Engineer: The target is an ArsR/SmtB family transcription factor from Alphaproteobacteria.

Target sequence: MRTPNHLVRELEADARAAADLLRVLANEHRLLVLCALRTGELSVGQLAERVGLSQSALSQHLARLRSDRIVSTRRQGQTIFYGIADPDALSLVEALAGVMQRRREGR

Starting nanobody, numbered sequentially along the chain: QVQLQESGGGLVQAGGSLRLSCAASGSISSIYGMGWYRQAPGKQRELVAVIYRERPIYADSVKGRFTISRDNAKNTVYLQMDSLRPEDTAVYYCNAIIDDPDLTTYWGQGTQVTVSS

A model of the two together, with the target as the first chain:
């Protein structure tokens, strides 16, 4: 059995890392972006349409997601496609989709 | 520039197994992750399984039946598909994410998997 201090430090580190990830997700537009990306790639134009933002405003959210290495990119001509690259973010988005579906059905 | 080559697709009866392979070649400094997506006729491409930073993640529909693995020395990802069902029929696409500042992604051309009942 680990000492109480070692266990507490492990839980605190996990909680801080989890909270940091959740802070990236705790924005309506970034959450919509990630939800849209959970099944595959989308272009900037497709994301802007789905999130309801101008491409300029969306680019700020994408820059945050790129900086935190949450998303991946692919260039095809002048078009940039985004996908989810962070395995924790991908897991959370998949879990959240399931939770929200159950909430709709069992309200 | 990175090229991806899928192999291992084909026709198999329901309940059977297939193993897909995808090898990355070209100017590769380091691969962040690789994965498999699939697209059935009339549907959008969907995630099947990915392995990013050595951590596998599966779509719910394939958990317990499919296993993703990676051979880093060969820059190759595998998808072992067991207990195949007709609804697994699709073109399977490999992707790779390069560990560069943009996490640049490349896709293969796809390999057909057909599961007959």
């Amino acid at each position: 059995m680990r000492t109480p201090n070692h266990l507490v430090r492990e839980l605190e580190a996990d909680a801080r890392a989890a909270a940091d990830l959740l802070r990236v997700l705790a924005n309506e537009h970034r959450l919509l972006v990630l939800c849209a990306l959970r099944t595959g790639e989308l272009s900037v134009g497709q994301l802007a349409e789905r999130v309801g933002l101008s491409q300029s405003a969306l680019s700020q959210h994408l820059a945050r997601l790129r900086s935190d290495r949450i998303v991946s990119t692919r260039r095809q001509g002048q078009t940039i496609f985004y996908g989810i690259a962070d395995p924790d973010a991908l897991s959370l988005v998949e879990a959240l989709a399931g939770v929200m579906q159950r909430r709709r059905e069992g309200r | 520039q990175v090229q991806l080559q899928e192999s291992g697709g084909g026709l198999v009866q329901a309940g059977g197994s297939l193993r897909l392979s995808c090898a990355a070649s070209g100017s590769i400094s380091s691969i962040y992750g690789m994965g498999w997506y699939r697209q059935a006729p009339g549907k959008q491409r969907e995630l099947v399984a990915v392995i990013y930073r050595e951590r596998p993640i599966y779509a719910d529909s394939v958990k317990g039946r499919f296993t993703i693995s990676r051979d880093n020395a060969k820059n190759t990802v595998y998808l072992q598909m067991d207990s195949l069902r007709p609804e697994d029929t699709a073109v399977y696409y490999c992707n790779a994410i390069i560990d560069d500042p943009d996490l640049t992604t490349y896709w293969g051309q796809g390999t057909q998997v057909t599961v007959s009942s």

Analyst: All structures and binding effects here are computed rather than measured, so they may be mistaken.

Engineer: What happens with P56→T in the nanobody's CDR2 and T104→I in its CDR3?

Analyst: The pair comes out ahead in the prediction and becomes the current lead. Position 56 makes no lasting contact either way, and I104 only grazes target S72 and T73, where threonine grazed T73. The pose shifts, however. Binder Y32 trades its contact and hydrogen bond with target A85 for contact with R69, and binder R55 leaves target P87. Binder Y52 reaches target D86, and binder D102 forms a salt bridge with target R66. The gain may come from this rearrangement, but neither edit can be credited alone.

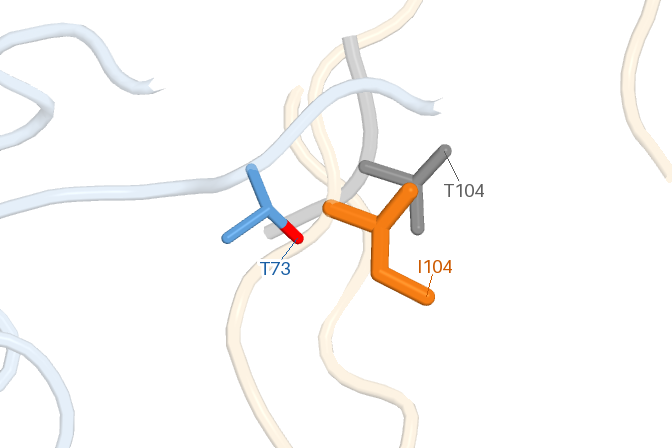
Binder edit T104→I beside target T73, with the old side chain gray, the new one orange and target residues blue. These views use one predicted model apiece and draw its polar contacts as dashes; only those that persist from model to model count as bonds in the text.

Engineer: What does Y52→E do in CDR2?

Analyst: It scores far below the current lead, and no reliable pose emerges. The tyrosine lies against target D86 and P87. Glutamate removes the ring and would bring a negative charge near that aspartate, both plausible costs.

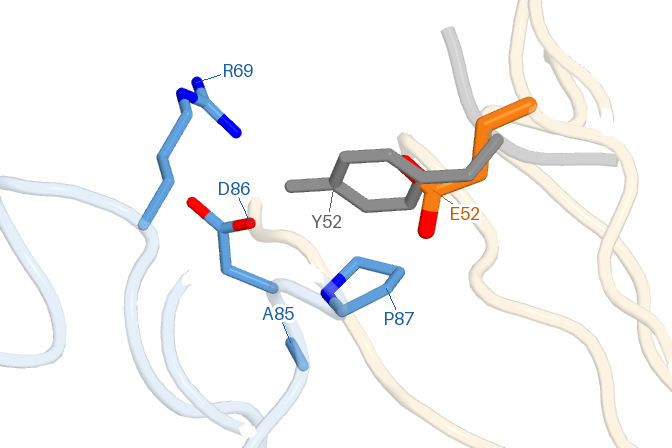
Y52→E laid onto the earlier pose, near target R69, A85, D86 and P87.

Engineer: And I97→W in CDR3?

Analyst: Predicted affinity falls sharply. The isoleucine rests on target A85, a small nonpolar contact. Tryptophan may be too bulky there, though the variant's placement is too uncertain to show a clash.

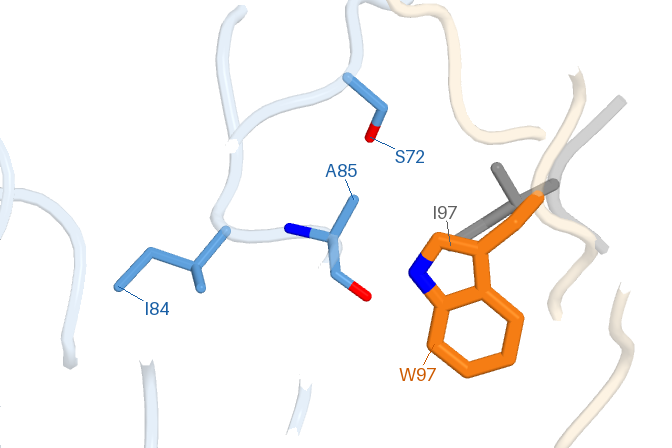
I97→W laid onto the earlier pose, near target S72, I84 and A85.

Engineer: How about Y52→F with L103→G in CDR3?

Analyst: That variant comes out far behind in the prediction, without a dependable pose. Phenylalanine keeps the ring that meets target D86 and P87 but lacks the hydroxyl. Glycine removes the side chain lying against target R69 and S72, and may loosen a backbone that hydrogen-bonds to target T73. Either edit could be responsible.

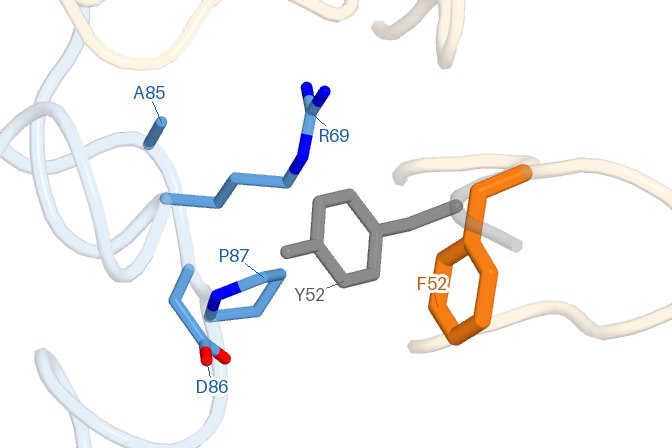
Y52→F laid onto the earlier pose, near target R69, A85, D86 and P87.

Engineer: What about reversing a CDR3 charge with D102→K?

Analyst: It scores about level with the current lead, which stays. The salt bridge to target R66 gives way to a lysine touching that arginine despite their like charges. Meanwhile, binder Y32 gains a hydrogen bond to the backbone of target R69 and contact with A85, and binder W107 meets target R74. Those gains may offset the loss, or the bridge may contribute little.

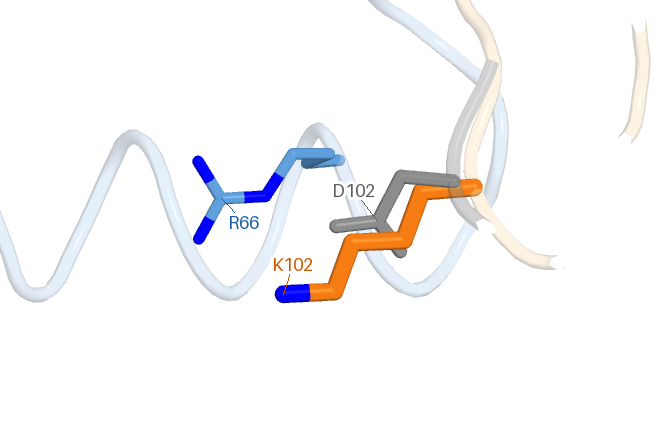
D102→K beside target R66.

Engineer: How does D102→N fare alongside L103→Y?

Analyst: Predicted affinity drops steeply, and the binding mode is unresolved. Asparagine gives up the charge that pairs with target R66, while tyrosine puts a large ring where leucine meets target R69 and S72. Since lysine is tolerated at binder position 102, I suspect the tyrosine, but the pair doesn't isolate it.

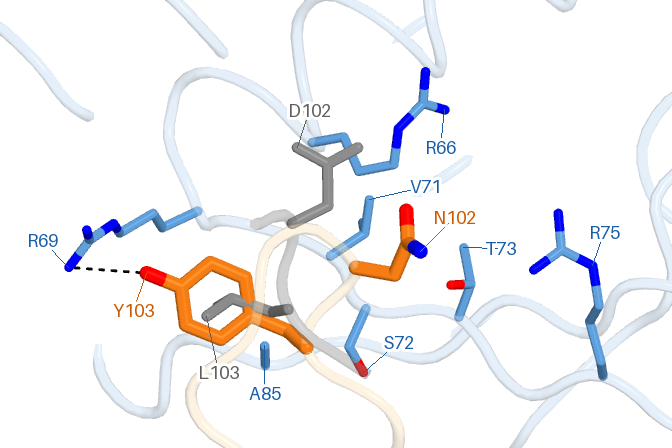
L103→Y and D102→N, with target residues including R66, R69, S72 and T73.

Engineer: What if I97→H is paired with L103→R?

Analyst: The result scores far below the current lead and has no trustworthy pose. Both edits make a nonpolar contact polar. Histidine replaces the isoleucine on target A85, and arginine would put a positive charge near target R69. Either could be unfavorable.

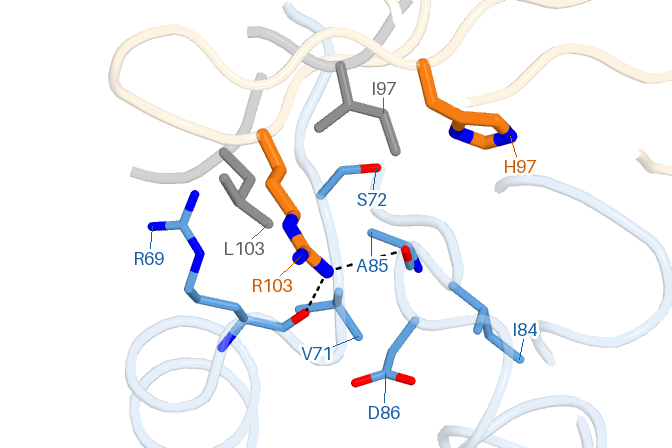
L103→R and I97→H, with target residues including R69, S72 and A85.

Engineer: And Y52→V with R55→V, both in CDR2?

Analyst: They come out well behind in the prediction, and the nanobody can't be placed with confidence. Valine offers much less surface than the ring on target D86 and P87, and it cannot replace the arginine's salt bridge to target D88. The two likely costs can't be separated.

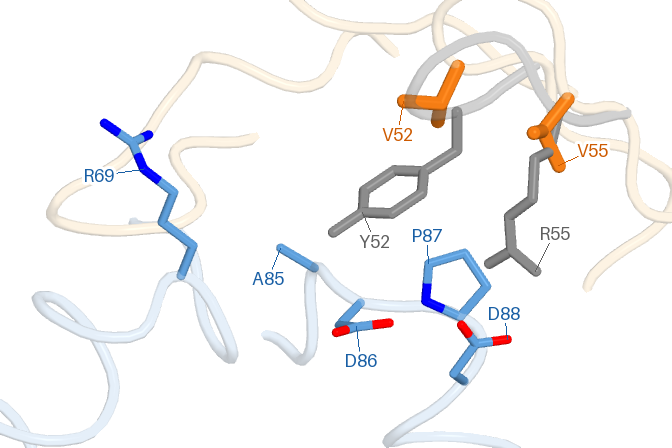
Y52→V and R55→V laid onto the earlier pose, near target D86, P87 and D88.

Engineer: What does I104→L do?

Analyst: Predicted affinity falls a long way, with no settled pose. The isoleucine only brushes target S72 and T73, so its contacts don't explain this. Isoleucine and the original threonine both branch at the beta carbon, which favors an extended backbone. That might help the neighboring binder residues L103 and T105 pair with target T73.

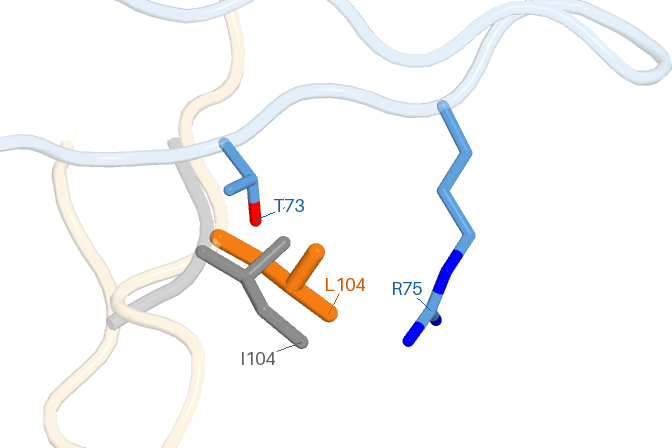
I104→L near target T73 and R75.

Engineer: And the reverse swap next door, L103→I?

Analyst: It scores far below the current lead, and its pose is uncertain. Leucine fits against target R69 and S72 while its backbone hydrogen-bonds to T73. Isoleucine is the same size but branches closer to the backbone, so shape appears to matter here beyond hydrophobicity.

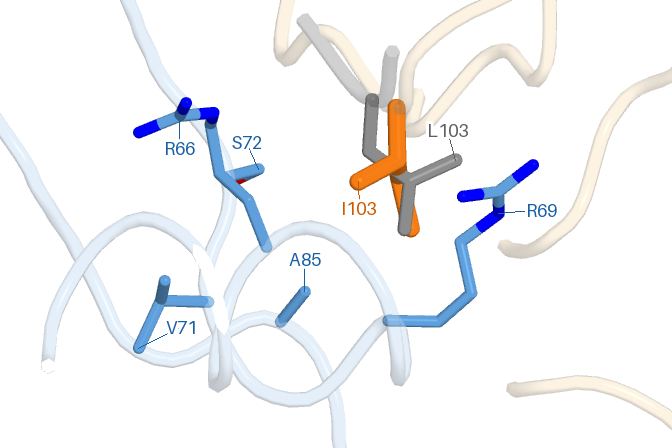
L103→I, with target residues including R69, V71 and S72.

Engineer: How does Y52→L compare?

Analyst: It comes out behind in the prediction. Leucine keeps the contact with target P87 but loses the one with D86. A nonpolar side chain seems to do part of the job, whereas tyrosine spans both residues.

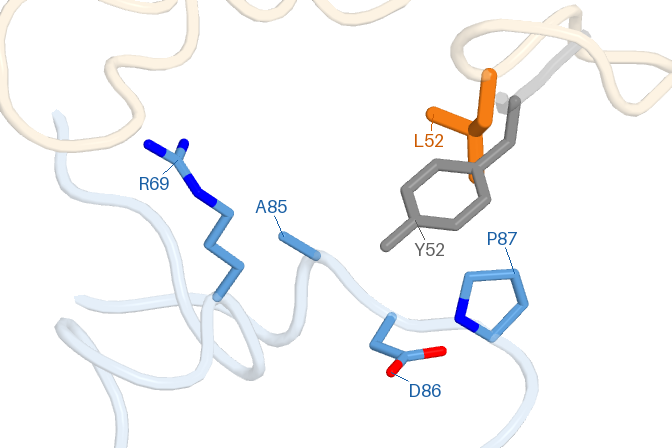
Y52→L near target R69, A85, D86 and P87.

Engineer: What about Y32→F in CDR1?

Analyst: Predicted affinity rises, making this the current lead. The ring stays against target R69 and now also touches A85. Dropping the hydroxyl may let it settle more comfortably beside the alanine's methyl group.

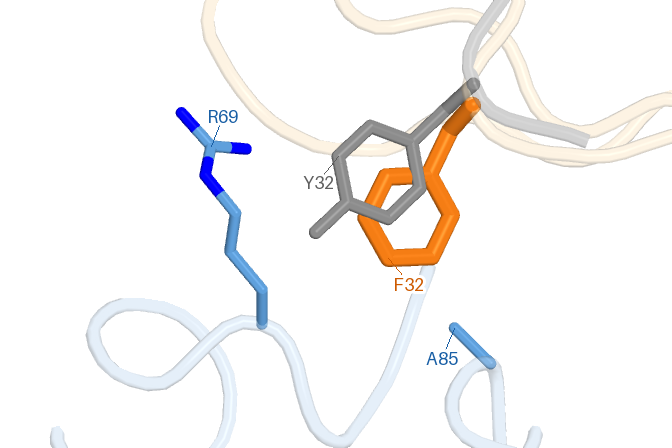
Y32→F beside target R69 and A85.

Engineer: What comes of R55→S with I97→F?

Analyst: The pair scores far below the current lead, with no convincing placement. Serine cannot make the salt bridge to target D88, and phenylalanine may crowd the spot where isoleucine meets target A85. Crowding would fit the tryptophan result, though either edit could account for the drop.

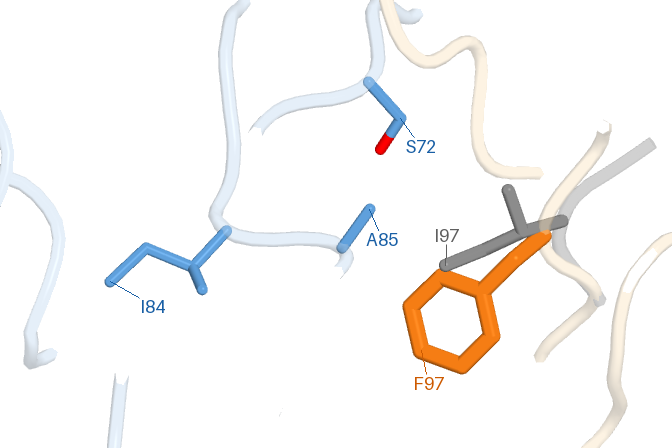
I97→F laid onto the earlier pose, near target S72, I84 and A85.

Engineer: And P101→G in CDR3?

Analyst: This one comes out ahead in the prediction and is carried forward as the current lead. The proline's backbone hydrogen-bonds to target R69, whereas glycine makes only glancing contact with it, so the contacts don't account for the gain. Glycine allows backbone angles that proline forbids and may let the loop relax.

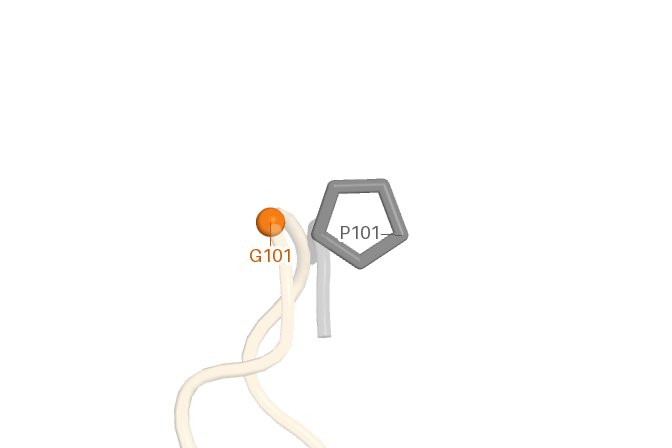
P101→G, with no target residue close enough to be drawn.

Engineer: What does I97→M do by itself?

Analyst: Predicted affinity falls markedly. Methionine still touches target A85, and binder G101 gains a backbone hydrogen bond to target R69, but binder F32 loses its contact with A85. The longer, more flexible side chain may disturb how the two binder residues share that alanine.

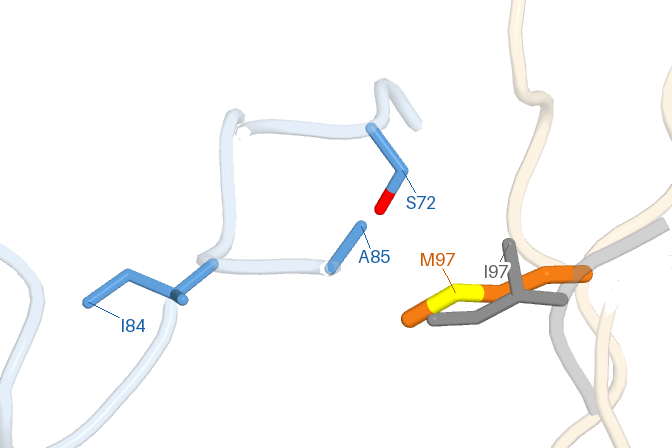
I97→M near target S72, I84 and A85.

Engineer: And I97→M together with Y52→A?

Analyst: That scores far below the current lead. In the lead, binder Y52 hydrogen-bonds to target D86 and lies against both D86 and P87, while alanine keeps only P87. Methionine touches target S72 as well as A85. Binder R53 gains contact and a salt bridge with target D86, and binder R55 lies against target D88, but these don't rescue the variant. Methionine alone is already costly, so alanine's share is unclear.

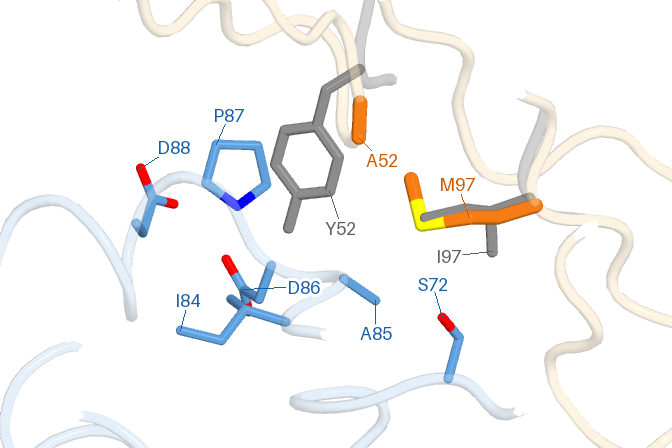
Y52→A and I97→M, with target residues including S72, A85, D86 and P87.

Engineer: What about I97→M with I57→G in CDR2?

Analyst: They come out far behind in the prediction. Glycine gives up the isoleucine's nonpolar contact with target P87. Methionine stays on target A85, and binder G101 again bonds through its backbone to target R69. Losing the proline contact plausibly hurts, but methionine could explain the drop by itself.

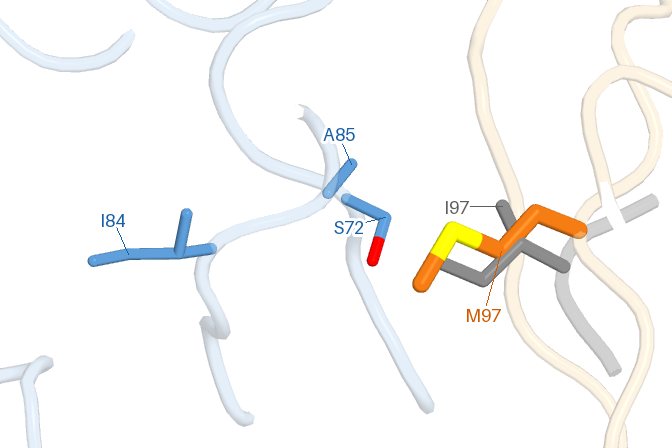
I97→M near target S72, I84 and A85.

Engineer: How do R55→M and L103→V fare?

Analyst: Predicted affinity falls heavily, and no pose is well supported. Methionine is long like arginine but has no charge to pair with target D88. Valine is shorter than the leucine against target R69 and S72, and it branches early like the isoleucine tried there. Both may contribute.

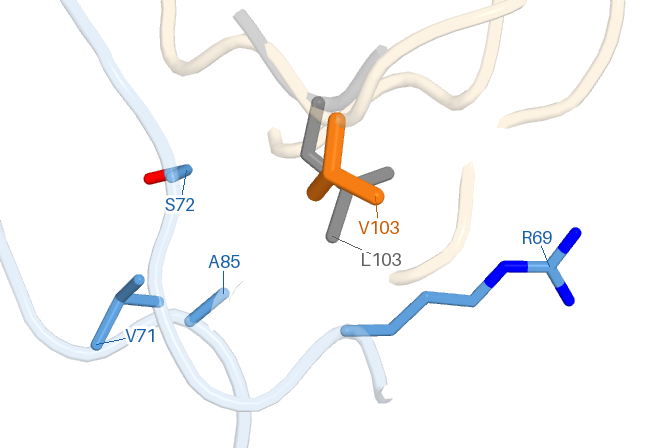
L103→V near target R69, V71, S72 and A85.

Engineer: Which design is best overall?

Analyst: The one carrying Y32→F, P56→T, P101→G and T104→I. It scores far above the starting nanobody, and its interface is predicted with confidence.

Final sequence: QVQLQESGGGLVQAGGSLRLSCAASGSISSIFGMGWYRQAPGKQRELVAVIYRERTIYADSVKGRFTISRDNAKNTVYLQMDSLRPEDTAVYYCNAIIDDGDLITYWGQGTQVTVSS

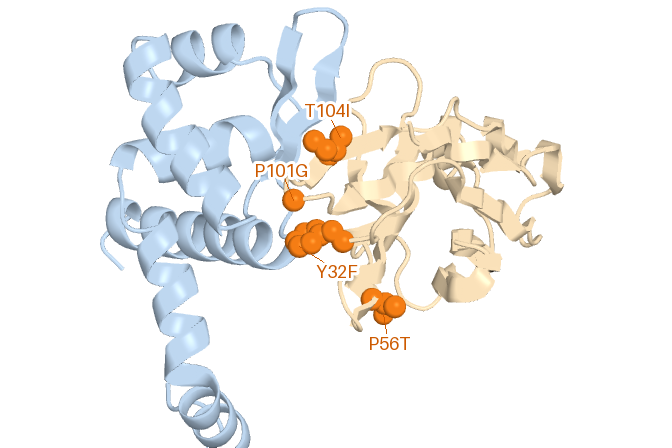
The whole final complex, with the target pale blue, the binder pale orange and side chains that differ from the start shown as orange spheres.

Engineer: So what does this target want from a binder?

Analyst: The predictions favor backbone pairing with the target's strand at T73, through binder L103 and T105, with T105 also hydrogen-bonding to target S72. They favor leucine at binder position 103, against target R69 and S72. Isoleucine is preferred to leucine at 104 and glycine to proline at 101, perhaps for the sake of loop shape.

Target A85 suits nonpolar partners, namely phenylalanine at binder position 32 and isoleucine at 97. Target D86 and P87 suit a tyrosine at 52, which offers both a ring and a hydrogen bond, with binder I57 also covering the proline.

The modelled interface also keeps salt bridges from binder R55 to target D88 and from binder D99 to target R69, while framework W107 hydrogen-bonds to target E41 and rests on R74. None of those binder residues is edited alone, so their individual worth is uncertain. The charge at binder position 102 appears negotiable.

The predictions argue against longer or bulkier side chains at binder position 97, acidic or smaller aliphatic ones at 52, and treating leucine and isoleucine as interchangeable at 103 or 104.